# Editing a minibinder against a LysR family regulator

The starting design is a 75-residue minibinder that lies along a strand and a helical surface of its target, a LysR family transcriptional regulator from the PVC group.

Target sequence, possibly a single domain: MLQMTTTLSEVKPKCKLWLTSQTRQSPFGDGKWRLLKAIDQTGSLKAATELLGISYRKAWGDLKNVQTLLGADLIEKHRGGKQGGTTCLTPLGKKWLDAYTNFRSDIDTAMTTAYDKHIKELNTN

Starting binder: EELLSSGTLRIRFEIRAGGLEAEMMIEADAAGLSREQFRDFADYLAELLRAKGYPTTFYFADDDDDDDDDDDDDD

Predicted starting complex, target first:
């Protein structure tokens, strides 16, 4: 019986995750989560966008849009005096980052468990 | 029941997390698996999420109606 393999070295489902609003626009999802995380790690929007390989203008626009939709700032700029300015998360931005990180972790754990039980075994047969 | 003849099966999950609504799209492009096999996967995934305290439902998203198309590419 010929079952041509689809190069099964690592077939896995793709997963996109985002929050929704009553207006059906996505105010916050995986992309913005990664951006906030990179800002928290680097202290700079420019460095964060370089780390993620995305345009500074797009990243700034995305942050502005989500802050407008939420009605509150998630990032703030600090003048660095002699050292130049920095960008960091507001306390609300940190709370959103932490909450989404925990939510995504729960999703990833469940996904791996369900994939291992129902899909991975089928791919080996 | 209908087997996938090519390409991509898409399952959309609706998840409630901390009073917010979330959506998740799962795409699987493993040709040859049945819709029933993916339904079993999705049922179990939803059960795991409900056990963690996230009310969850899902449906197959075979059309091009879409929430994703209104957004920027988040990636």
């Amino acid at each position: 019986m010929l079952q041509m393999t689809t190069t099964l070295s690592e077939v896995k489902p793709k997963c996109k995750l985002w929050l929704t609003s009553q207006t059906r626009q996505s105010p916050f999802g995986d992309g913005k989560w990664r951006l906030l995380k990179a800002i928290d790690q680097t202290g700079s929007l420019k460095a964060a966008t370089e780390l993620l390989g995305i345009s500074y203008r797009k990243a700034w626009g995305d942050l502005k849009n989500v802050q407008t939709l939420l009605g509150a700032d998630l990032i703030e700029k600090h003048r660095g005096g002699k050292q130049g300015g920095t960008t960091c998360l507001t306390p609300l931005g940190k709370k959103w980052l932490d909450a989404y990180t925990n939510f995504r972790s729960d999703i990833d754990t469940a996904m791996t468990t369900a994939y291992d039980k129902h899909i991975k075994e089928l791919n080996t047969n | 029941e209908e087997l996938l003849s090519s390409g991509t099966l898409r399952i959309r999950f609706e998840i409630r997390a901390g009073g917010l609504e979330a959506e998740m799209m799962i795409e699987a492009d493993a040709a040859g698996l049945s819709r029933e096999q993916f339904r079993d996967f999705a049922d179990y995934l939803a059960e795991l999420l409900r056990a963690k305290g996230y009310p969850t439902t899902f449906y197959f998203a075979d059309d091009d109606d879409d929430d994703d198309d209104d957004d920027d590419d988040d990636d």

The binder's second strand pairs with target K14, K16, W18 and T20 through backbone hydrogen bonds. Its helix covers the target's helical surface from D106 to L122, while binder I15, A17, A22 and Y54 gather around target F103.

All structures and binding effects here are predictions, with no binder made or measured. Each mutant is compared with the parent sequence, the best design up to that point.

## 1. A22I and D71N

What comes of enlarging a strand alanine and removing a charge from the binder's tail?

The pair is computed to be unfavorable. Binder A22 fits against target L19 and F103, whereas isoleucine keeps only F103, perhaps because a branched side chain fits poorly here. Binder position 71 only grazes the target in either form.

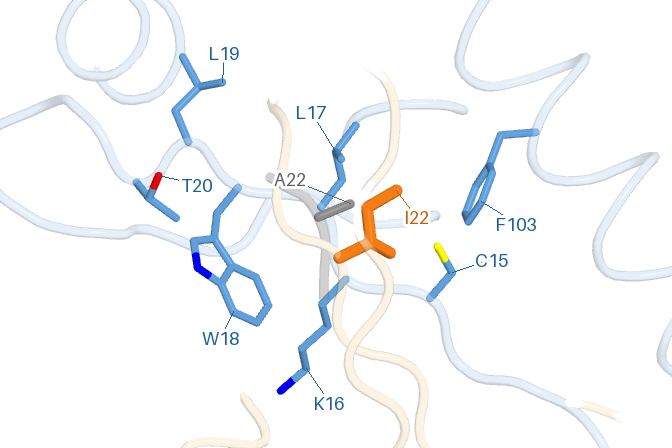
A22I beside target L19 and F103, with the old side chain gray, the new one orange and target residues blue. Here and below, any dashes link polar atoms that lie close in one sampled model; the discussion ignores those that don't recur across predictions.

## 2. E23L, D40V, L49Q and D71E

How does the binder take these edits across its strand, helix and tail?

They are computed to be strongly unfavorable, and the mutant cannot be placed reliably. In the parent sequence, E23 lies against target W18 and T20, and L49 against target I107 and A110. Polar glutamine may suit the latter patch poorly, but no edit is isolated.

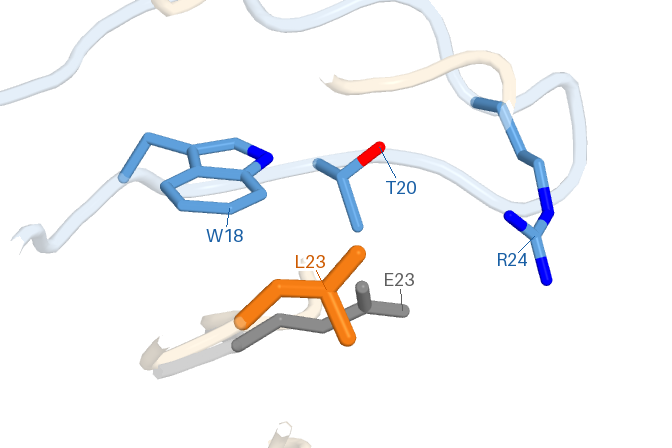
E23L with target W18, T20 and R24.

## 3. L20Q and Y44L

Does it matter if the strand gives up a leucine and the helix acquires one?

The computed effect is neutral, so the parent sequence stays. Binder Q20 largely lets go of target W96, while L44 still meets target A114, K117 and H118 in a shifted pose. An aromatic ring seems dispensable at binder position 44.

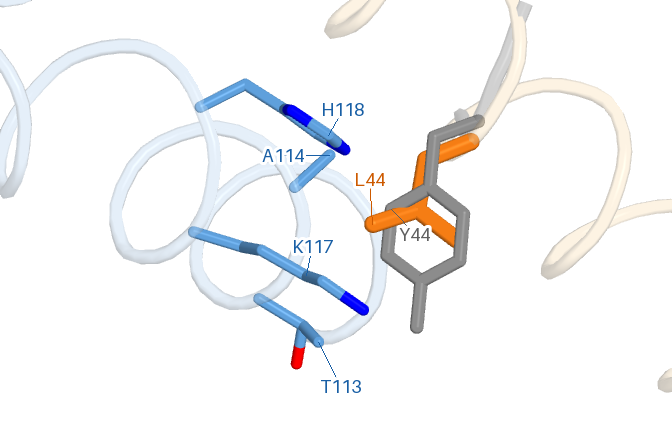
Y44L with target A114, K117 and H118.

## 4. I26V, D68E, D69P and D75N

What follows from trimming a strand residue and replacing three tail aspartates?

This mutant is computed to be favorable and becomes the parent sequence. Binder V26 retains the contact with target M111, and E68 forms a salt bridge with target K16. Where D69 has no lasting contact, P69 rests on target W18 and P27 and hydrogen-bonds through its backbone to target K16. Binder N75 has no steady partner. The new tail contacts plausibly help, though the edits share the credit.

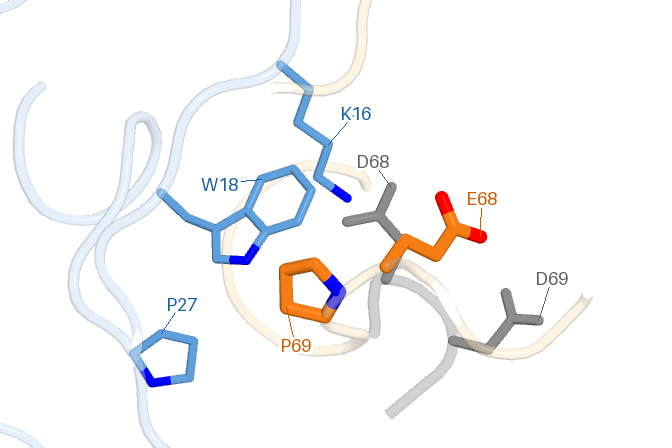
D69P and D68E near target K16, W18 and P27, with the old binder overlaid on the new pose.

## 5. D40N, F41L, L49I and D67N

How do four chemically modest edits add up?

Their sum is computed to be unfavorable. Binder F41 reaches target M111, A114, Y115, H118 and I119, but leucine keeps only A114 and H118. Binder I49 also loses target A110, and both asparagines remain peripheral. Thinner helix packing is a likely cause.

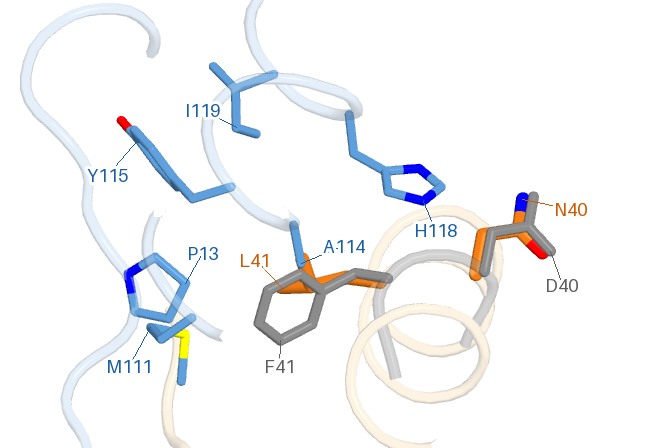
F41L and D40N with target M111, A114, Y115, H118 and I119.

## 6. R12M and V26Q

What happens with methionine on the first strand and glutamine on the second?

The computed result is strongly unfavorable. Binder M12 gains contact with target W18, but Q26 only skims target M111, and neighboring binder E27 loses its backbone bond to target K14. A polar amide in this nonpolar spot may loosen the strand pairing.

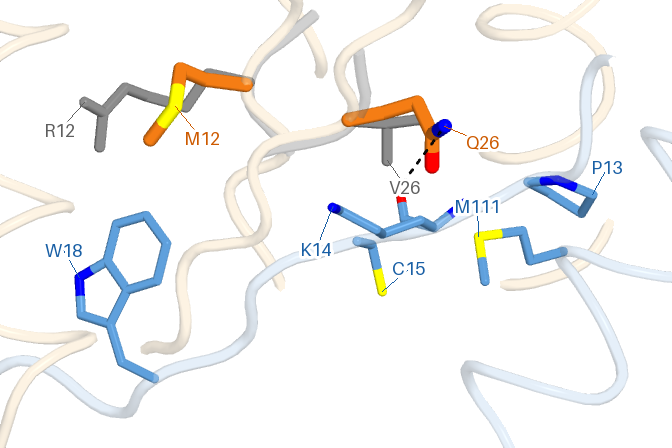
V26Q and R12M with target K14, C15, W18 and M111.

## 7. A17E and M25F

What do an added acid and an added aromatic ring do on the strands?

Together they are computed to be unfavorable. Glutamate gives up binder A17's contact with target F103. Binder F25 loses methionine's contact with target W18 and its backbone bond to target K16, and the salt bridge from binder E68 disappears. Either edit could be responsible.

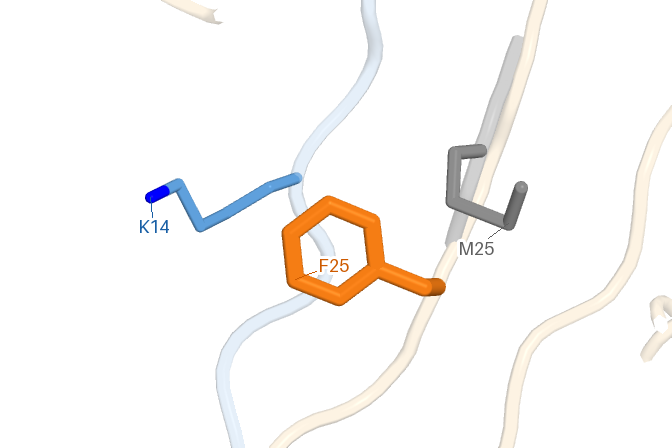
M25F near target K14, with the old binder overlaid on the new pose.

## 8. L20I and M25R

How does arginine fare at binder position 25, alongside isoleucine at 20?

The mutant is computed to be about level with the parent sequence, which is retained. Binder R25 preserves the backbone bond to target K16 and the contact with target W18, which may offset its closeness to that lysine's positive charge. Binder position 20 trades target W96 for L19.

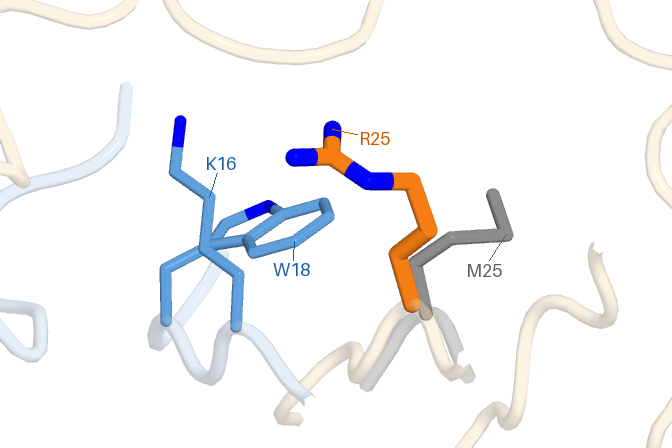
M25R with target K16 and W18.

## 9. A17W and M24A

What if bulk is added to the first strand and taken from the second?

The exchange is computed to be favorable, and both edits are carried forward. Binder A17 meets only target F103, whereas tryptophan spreads across target L19, A99, Y100 and F103. Binder A24 gives up methionine's close fit with target C15, L17 and I107. Covering the aromatic patch may outweigh that loss, although neither edit is tried alone.

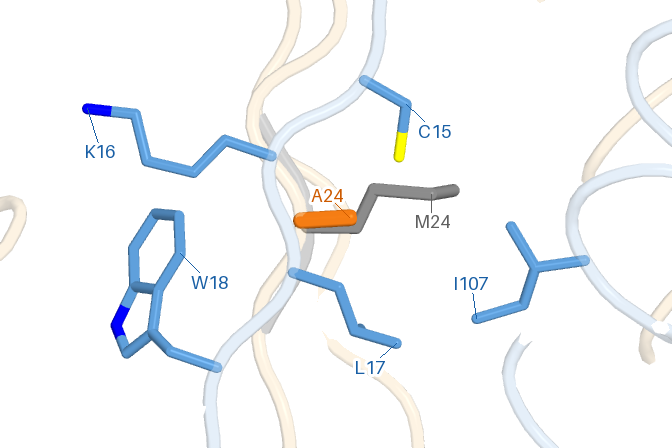
M24A with target C15, L17 and I107.

## 10. A24V and P69L

What is the effect of larger aliphatic residues at these strand and tail positions?

It is computed to be strongly unfavorable. Binder V24 reaches target L17 and I107, but binder V26 loses target C15, and L69 abandons proline's place against target W18 and S26. Losing the rigid proline may matter, as may disturbed packing beside the new valine.

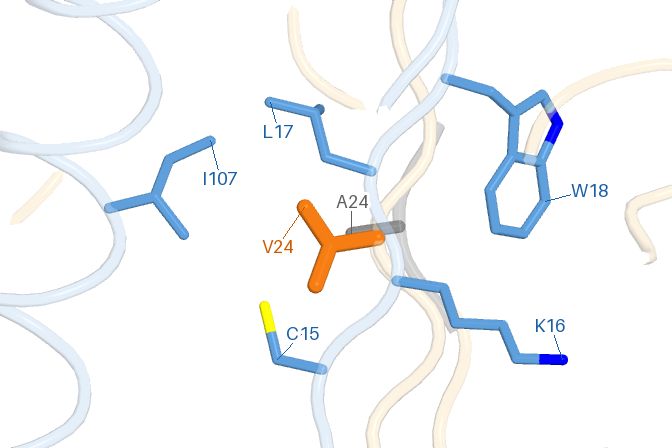
A24V with target C15, L17 and I107.

## 11. I15L, W17D, E23S and D40A

Where do three strand edits and a helix alanine leave the design?

Far behind: the combination is computed to be strongly unfavorable. Binder D17 leaves the patch around target F103, where burying a charge would probably be costly. Binder S23 loses the backbone bond to target W18, A40 loses target H118, and position 15 moves from target F103 to W96, so several losses may contribute.

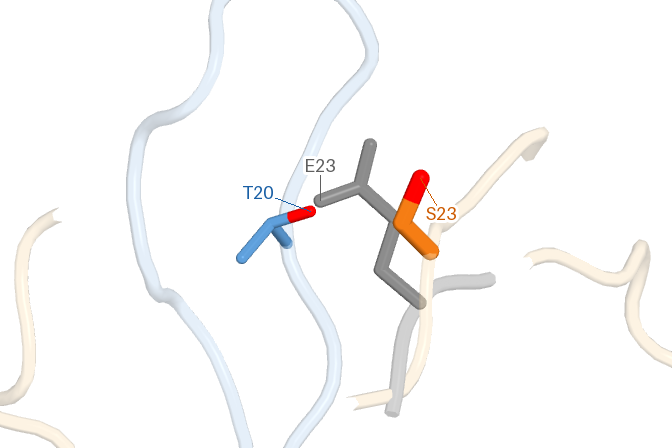
E23S near target T20, with the old binder overlaid on the new pose.

## 12. A22R, E23D, F41Y and L45R

How does the interface respond to two arginines, a shorter acid and a tyrosine?

This set is computed to be strongly unfavorable, with no dependable pose. In the parent sequence, A22 faces target L19 and F103, and L45 faces target A110 and M111. Long, charged side chains probably suit neither site, though the other edits may also contribute.

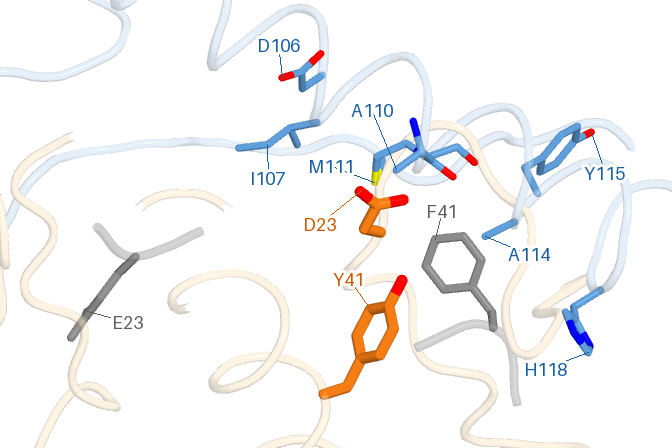
F41Y and E23D, with the mutant overlaid on the earlier pose and target M111, A114, Y115 and H118 drawn.

## 13. E21A, E23H, E27L and D71S

Does replacing four acidic residues make a difference?

Essentially none is computed, and the parent sequence stands. Binder A21, H23 and L27 keep the backbone bonds to target T20, W18 and K14, respectively, which suggests that the pairing does not need glutamates. Binder position 71 loses only a glancing contact with target K32.

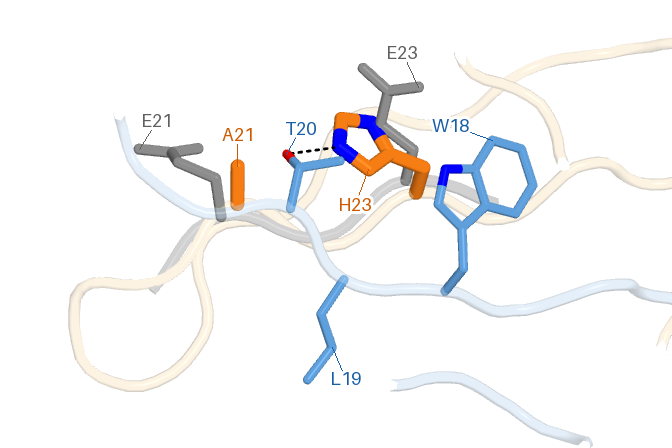
E23H and E21A with target W18, L19 and T20.

## 14. E21K and V26I

What results from reversing a strand charge and restoring the original isoleucine?

The pair is computed to be neutral and is not adopted. Binder K21 keeps the backbone pairing with target T20, and I26 meets target C15 and M111 as valine does. Either branched nonpolar residue appears to serve.

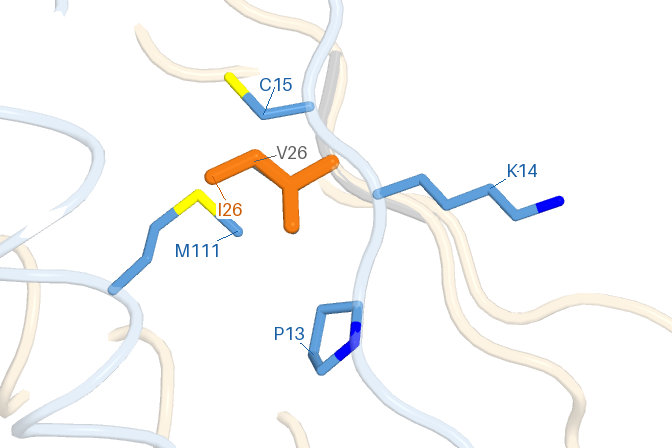
V26I with target C15 and M111.

## 15. Y54H and D72I

How do histidine and isoleucine perform at these loop positions?

The computed outcome is about even, leaving the parent sequence in place. Like tyrosine, binder H54 touches target F103 and hydrogen-bonds to target D106. Binder I72 exchanges a backbone bond with target G31 for packing against G31 and K32, possibly a fair trade.

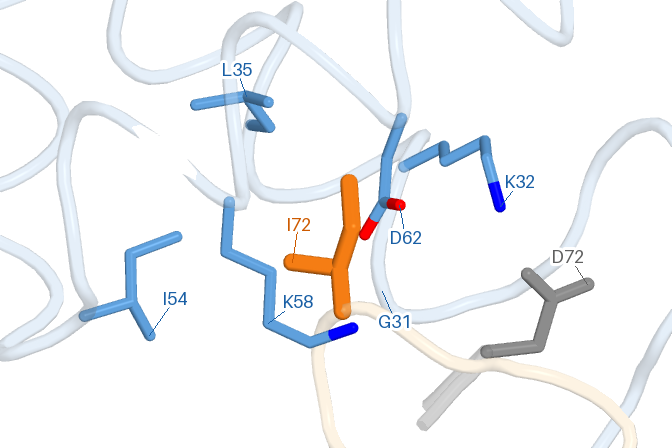
D72I near target G31 and K32, with the old binder overlaid on the new pose.

## 16. M25R and F41L

What happens when these two previously seen edits meet?

They are computed to be strongly unfavorable. Binder L41 keeps target A114 and Y115 but loses P13 and I119, while binder R25 again pairs with target K16 despite their like charges. M25R appears in a neutral mutant and F41L in another unfavorable one, so suspicion falls on the missing ring, without proof.

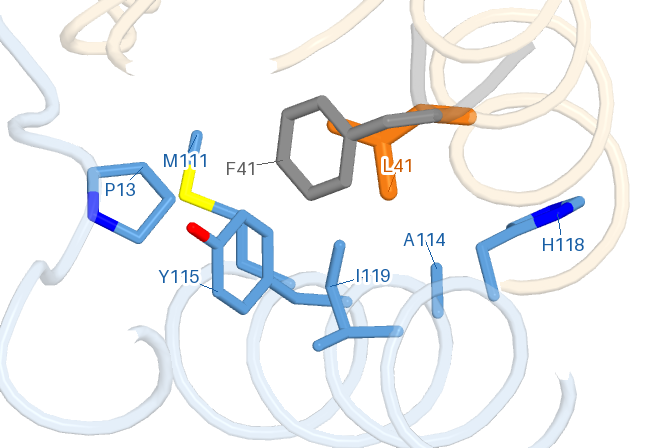
F41L with target P13, A114, Y115 and I119.

## 17. W17V and E23M

How do valine and methionine compare with tryptophan and glutamate?

The replacement is computed to be strongly unfavorable. Binder V17 retains target F103 but no longer reaches L19, A99 or Y100. Binder M23 preserves glutamate's contacts with target W18 and T20, making the lost tryptophan surface the likelier cause.

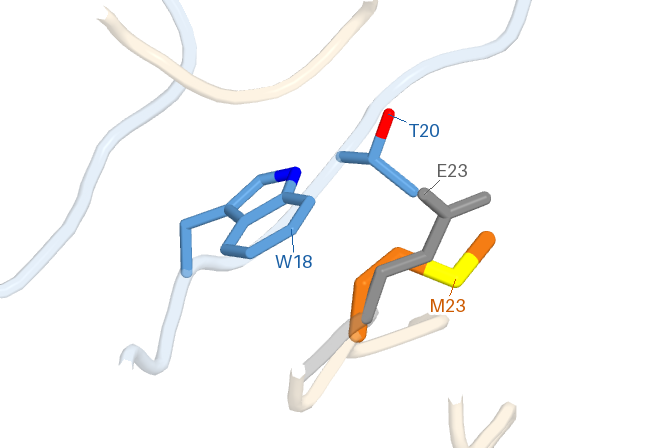
E23M with target W18 and T20.

## 18. E21Q, E27Y, L48V and Y54D

What comes of editing the strand, helix and following loop together?

The mutant is computed to be strongly unfavorable, and its placement is too uncertain for contacts to explain why. Aspartate may be a poor substitute for binder Y54, which lies against target F103 and bonds to the acidic target D106.

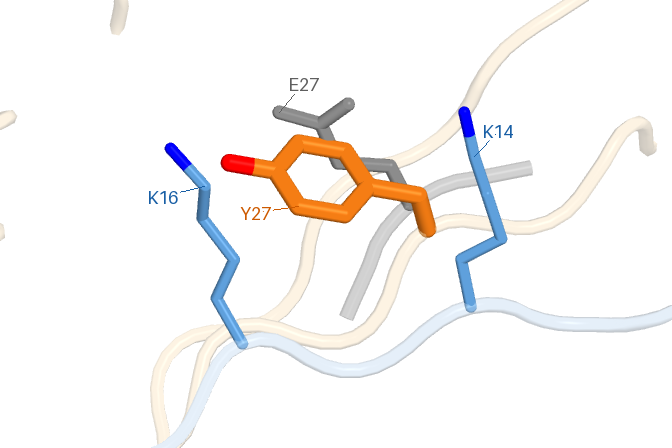
E27Y with target K14 and K16.

## The resulting design and what the target wants

The best design overall comes from mutant 9 and carries A17W, M24A, I26V, D68E, D69P and D75N. It is computed to be far more favorable than the start, with a confidently predicted interface.

Final binder: EELLSSGTLRIRFEIRWGGLEAEAMVEADAAGLSREQFRDFADYLAELLRAKGYPTTFYFADDDDDDEPDDDDDN

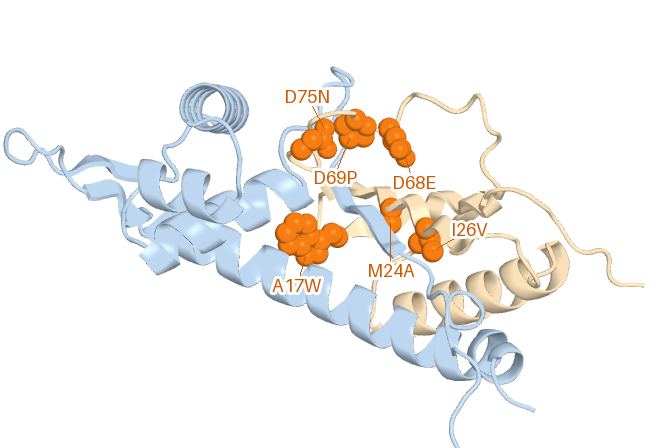
The final complex, with the target pale blue, the binder pale orange and side chains that differ from the start as orange spheres.

The predictions favor a binder that pairs its backbone with the target strand through positions 21, 23, 25 and 27, where side chains have some freedom as long as the pairing survives. Nearby, they favor a large aromatic at binder position 17 to cover target L19, A99, Y100 and F103, accompanied by alanines at binder positions 22 and 24 and valine or isoleucine at 26.

Against the target's helical surface, the preferred binder keeps F41, leucines at 45, 48 and 49, and a hydrogen-bonding ring at 54, which joins K52 in engaging target D106. Its tail places E68 and P69 against target W18.

The predictions argue against acidic or small residues at binder position 17, bulk at 22, leucine at 41, polar or charged residues at 26, 45 and 49, and an acid at 54. Because every mutant combines edits, each of these preferences is an inference.